User: The target is a DUF3850 domain-containing protein from an unclassified Chloroflexota bacterium, possibly just one domain of it: METEIYESDPFTAKKQNLLARFTSDYRFQKGDELYIHQGEGRPLKVRLIDVRVHLQDGGRLTRELLALKV

The starting minibinder has 92 residues: GSMYERLRNRIRFDPDTVERGILRLLRKGRYSVAEIKRIVEDAFRERAKDNGIPDEEIAPGLRDFLRLIFDDDDNILPSVEERLRRIARASQ

Modelled complex:
């Protein structure tokens, strides 16, 4: 499933910066903590605050993960 | 139950997420508790309006939600402060 992770405002849930884009069948849930490796240095740690699944034309599923840096 | 509990799933205004947002604002050190409360109130009203909540339900729903986090004097409830301290420790 095509997946995007956005940094998001915790109050309005508006999407901010795109943190990652990938394809995976991993079952993400609200409350999961992820370490996003973006090259050299410490990975970015985030906590998922929302999981949004979209049914696209032709029955393809896509997924947006909203996250807070922690 | 409370009006907020009746609205909870429609507006997805989750206390845990809001508390984490509050912690982030407190860590920045440029927000009073009263300013934080206003940010929460404005966000609640926006989310409620976007989800079609009738005006007569918004105010009592917001009042019930705010009682989960703040006292009547714009202080954060001691139980919430304790949760925020635990969250802050776990992020080290």

Where does it sit?

Expert: Mainly on a target loop running from P10 to K14, and on a neighboring surface that includes K30, R47, I49 and L68. The binder's second and third helices surround target F11 with V18, I22, L25, I39, V40 and A43, with salt bridges around the edge. All structures and binding effects here come from computer models, not measurements.

User: V18I: good idea or bad idea for binding?

Expert: Good idea; predicted affinity rises. Binder position 18, in helix 2, packs against target F11 before and after, and isoleucine's extra carbon probably fills that space better. Binder R24 also gains contact with target L68. This becomes the running best.

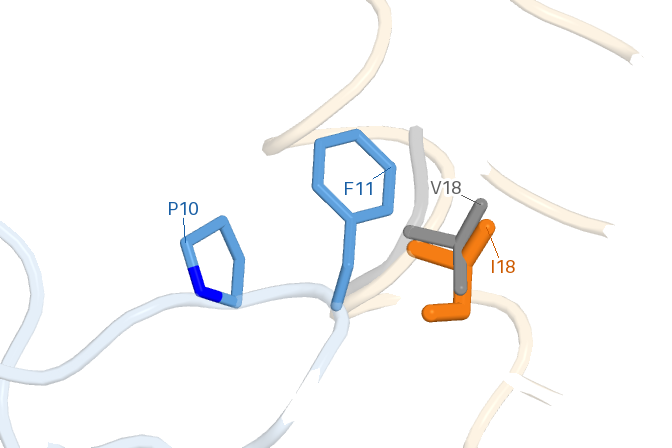
V18I near target P10 and F11, with the old side chain gray, the new one orange and target residues blue. Here and below, any dashes link polar atoms that lie close in one sampled model; the text goes by what most predictions agree on, which may be fewer bonds.

User: How would binding shift if the binder took on D14E?

Expert: It would likely weaken sharply, with no reliable pose predicted. Binder loop residue D14 forms a salt bridge with target K30. Glutamate keeps the charge but is longer, suggesting that reach matters here. D14 stays.

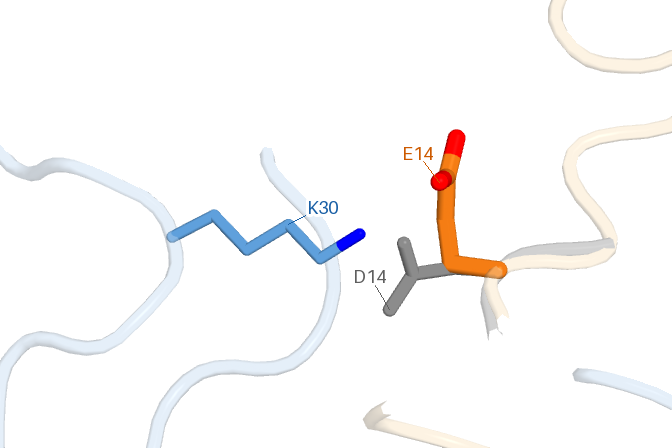
D14E, overlaid on the earlier pose, beside target K30.

User: Is the A43Q variant worse at binding than the running best?

Expert: Yes, far worse in the prediction, which finds no convincing placement. Binder A43, in helix 3, lies against target F11, where a long, polar glutamine probably lacks room. The mutation is dropped.

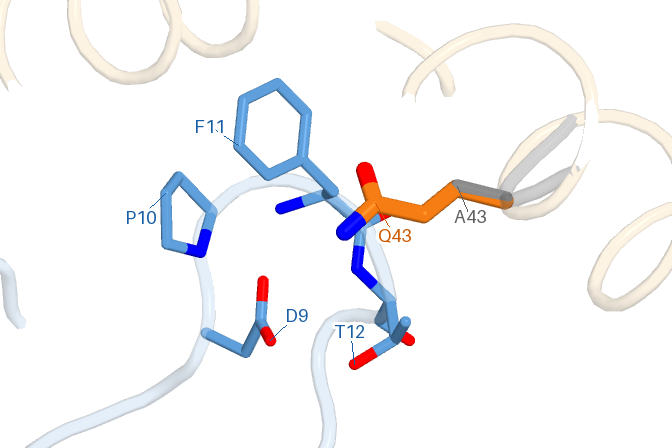
A43Q, overlaid on the earlier pose, near target D9, P10, F11 and T12.

User: Say whether E46L raises binding.

Expert: It doesn't; predicted binding falls steeply and the pose becomes uncertain. Binder E46, in helix 3, pairs with target K14. Leucine gives up that salt bridge, apparently without compensating packing, and is not kept.

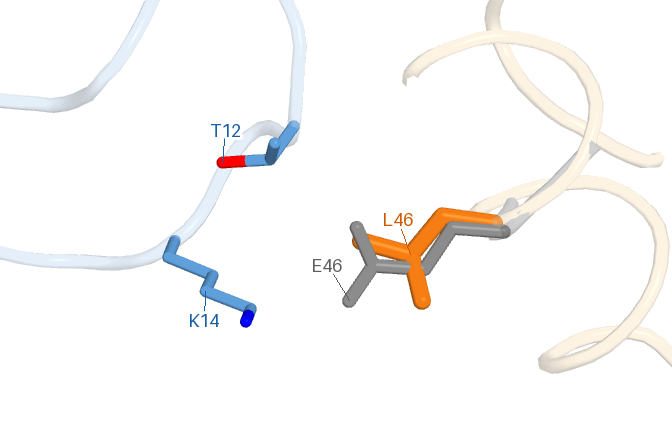
E46L, overlaid on the earlier pose, near target T12 and K14.

User: What's your best estimate: does I22L strengthen, weaken or preserve binding?

Expert: Weakens it greatly, by this estimate, leaving no dependable pose. Binder I22, in helix 2, touches target F11. Leucine is equally large but branches differently, which may disturb the packing around the ring. I22 remains.

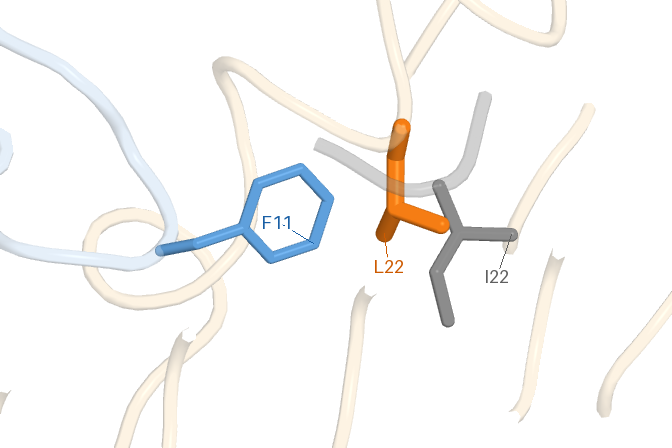
I22L, overlaid on the earlier pose, beside target F11.

User: Is D16S a good idea or a bad one?

Expert: A bad one; modelled binding drops heavily, with no settled pose. Binder D16, in helix 2, only grazes target R47, which hardly explains the loss. Its negative charge may help near this basic surface, so it is retained.

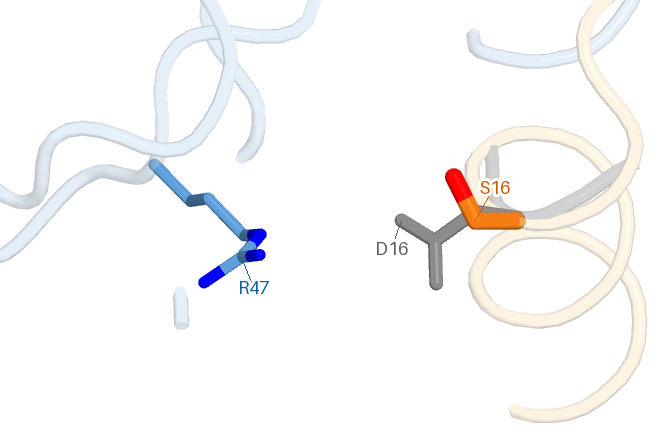
D16S, overlaid on the earlier pose, near target R47.

User: How would R24L shift binding?

Expert: It would likely weaken a lot, and no trustworthy complex is predicted. Binder R24, in helix 2, rests on target L68. Leucine might seem a natural partner, but arginine's length or polar tip may be needed. R24 stays.

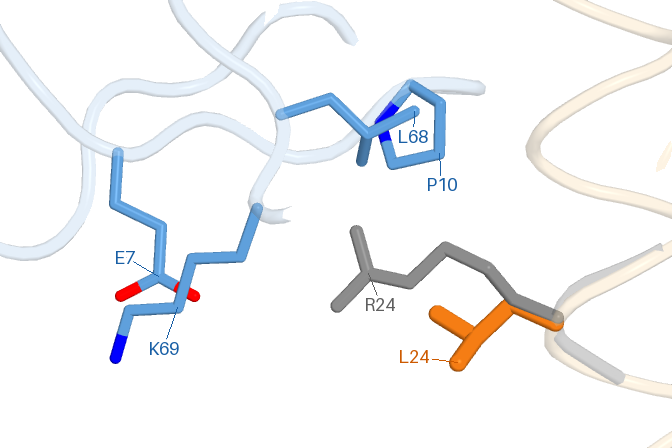
R24L, overlaid on the earlier pose, near target E7, P10, L68 and K69.

User: Is a variant with R20W, A43G and E46F worse than the running best?

Expert: No, it's predicted to be better. In helix 2, binder R20 sat against target R47 and L68, putting two positive charges together. Tryptophan keeps both contacts, removes the likely repulsion and reaches target V70. G43 only brushes target F11 and T12, while F46 trades the salt bridge for packing on target T12 and K14.

Elsewhere, binder F13 meets target F11 as I22 leaves it, and binder D16 pairs with target K30. The binder's own R47 loses a hydrogen bond to the F11 backbone but touches target A13. All three mutations carry forward, though none can be credited alone.

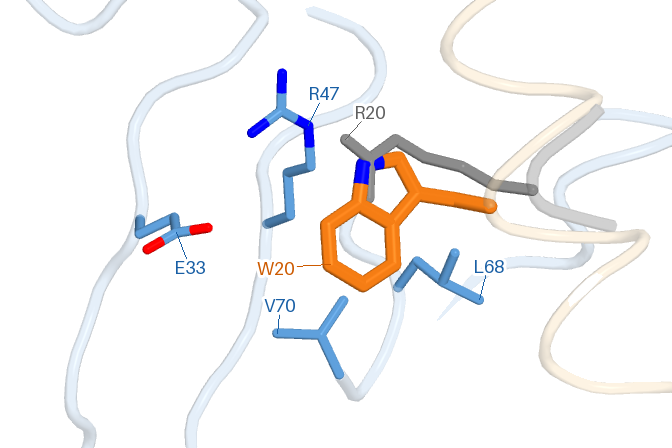
R20W near target E33, R47, L68 and V70.

User: Say whether R38Q raises binding.

Expert: It doesn't; computed binding is about flat. Neither residue at this helix 3 position holds a contact with the target, and the running best is unchanged.

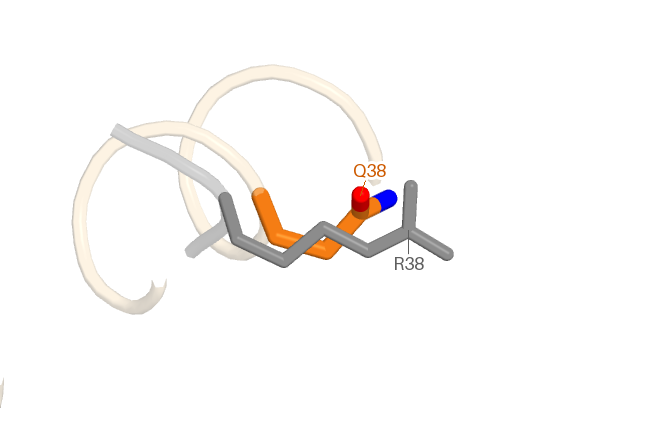
R38Q, with no target residue close enough to draw.

User: Would you estimate that N51A strengthens, weakens or preserves binding?

Expert: Strengthens, by this estimate. Neither residue makes lasting target contact, so the effect is presumably indirect, perhaps through alanine stabilizing helix 3. Binder W20 leaves target V70 and gains K30, G31 and I49, while binder R24 loses a salt bridge with target E7. This is the new running best.

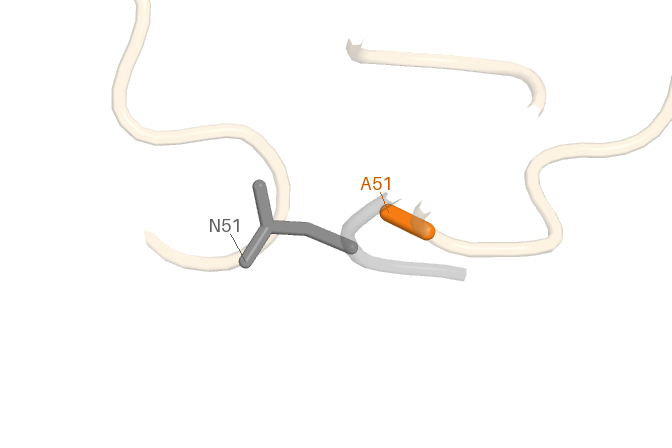
N51A, with no target residue in drawing range.

User: T17I, R24T and F46E together: good idea or bad?

Expert: Bad idea; predicted binding drops a long way. In helix 2, binder I17 still packs on target P10 and I49 but cannot make threonine's hydrogen bond to K30. The shorter T24 barely reaches target L68 and K69, losing arginine's hydrogen bond to the K69 backbone. E46 restores the salt bridge with target K14, yet that doesn't rescue the set. The blame can't be divided, and none is kept.

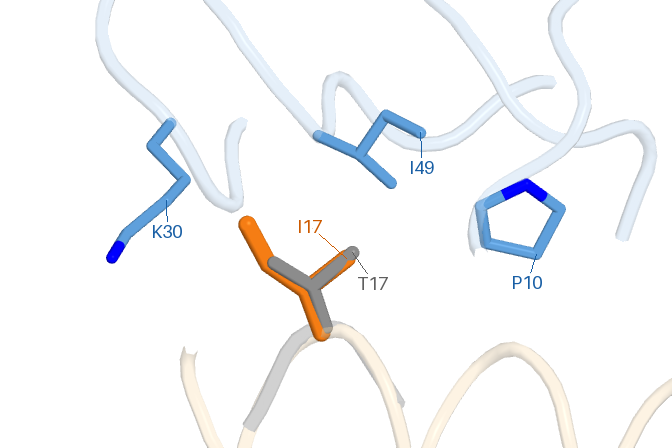
T17I near target P10, K30 and I49.

User: How would binding shift with R8K, D55E and E57D?

Expert: It would probably hardly shift. These swaps in binder helices 1 and 4 preserve charge and make no regular target contact before or after. They are not adopted.

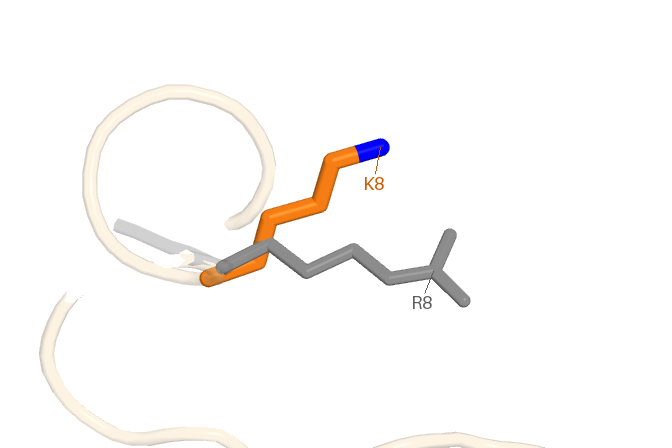
R8K, with no target residue near enough to show.

User: Is V33I worse than the running best?

Expert: Yes, it's predicted to be worse. This helix 3 position has no stable target contact either way, but binder W20 slips off target K30, G31 and I49 and back to V70, and binder R24 pairs with target E7 again. That reverses the changes seen with N51A, suggesting that the tryptophan's placement matters. V33 stays.

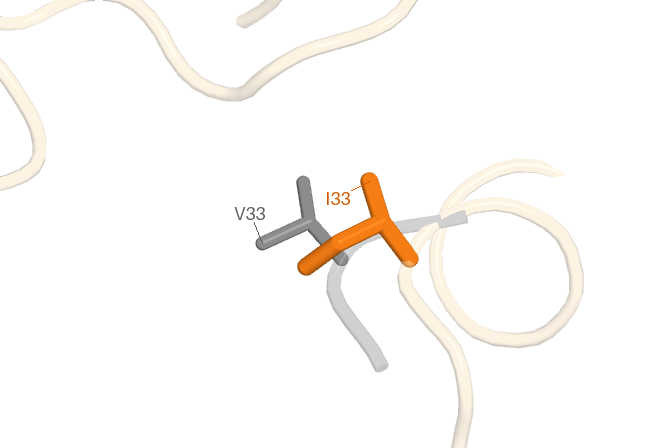
V33I, with no target residue close enough to appear.

User: Say whether G1S raises binding.

Expert: It doesn't; modelled binding is essentially level. The binder's first residue doesn't engage the target in either form, and glycine remains.

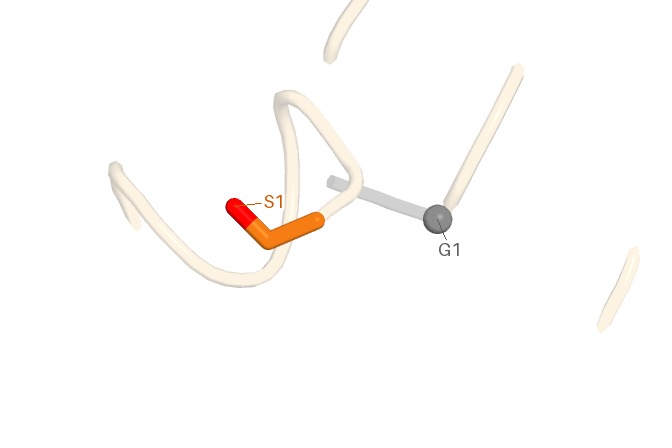
G1S, with the old binder overlaid on the new pose and no target residue in range.

User: What's your estimate for N9D: stronger, weaker or preserved?

Expert: Roughly preserved, by this estimate. The added charge in binder helix 1 finds no steady partner on the target, just as asparagine had none. The running best stands.

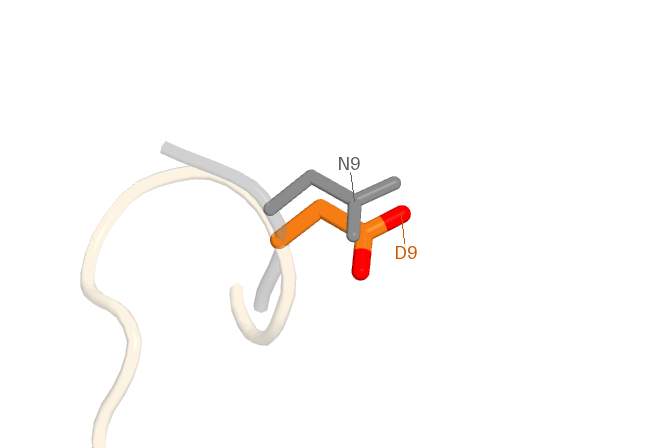
N9D, with no target residue near enough to draw.

User: W20D: good idea or bad idea?

Expert: Bad idea; predicted affinity falls sharply. Binder W20 covers target K30, G31, R47 and I49. Aspartate forms a salt bridge with target R47 and touches L68 but gives up the rest, and binder S91 loses a backbone hydrogen bond with target K45. Broad packing seems worth more here than one charge pair, so W20 stays.

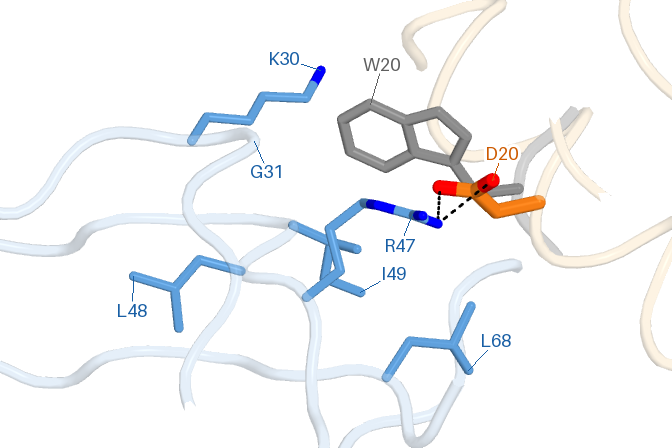
W20D near target K30, G31, R47, L48, I49 and L68.

User: Which design comes out best overall?

Expert: The one carrying V18I, R20W, A43G, E46F and N51A, which has a confidently modelled interface and is predicted to bind far better than the start: GSMYERLRNRIRFDPDTIEWGILRLLRKGRYSVAEIKRIVEDGFRFRAKDAGIPDEEIAPGLRDFLRLIFDDDDNILPSVEERLRRIARASQ

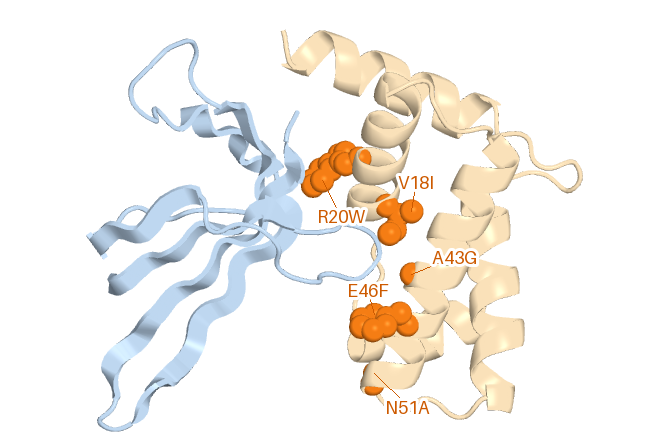
The whole final complex, with the target pale blue, the binder pale orange and side chains that differ from the start as orange spheres.

User: So what does this target want from a binder?

Expert: The predictions favor a snug hydrophobic pocket for target F11, built from binder F13, I18, L25, I39 and V40, with I22 retained and a small residue at 43. They favor a broad aromatic at binder position 20, lying across target K30, G31, R47 and I49. F46 on target T12 and K14 belongs to the best design, though its own contribution was never isolated.

Around that core, they favor binder D14, D16 and T17 as polar partners for target K30, and a long R24 reaching target L68 and the K69 backbone. Binder S91 adds hydrogen bonds to target E33, K45 and R47. Away from the interface, A51 and V33 are preferred, apparently for indirect reasons.

The predictions argue against crowding position 43, putting leucine at 24 or 46, or trading the tryptophan for a salt bridge. Even mild swaps such as D14E and I22L can be costly.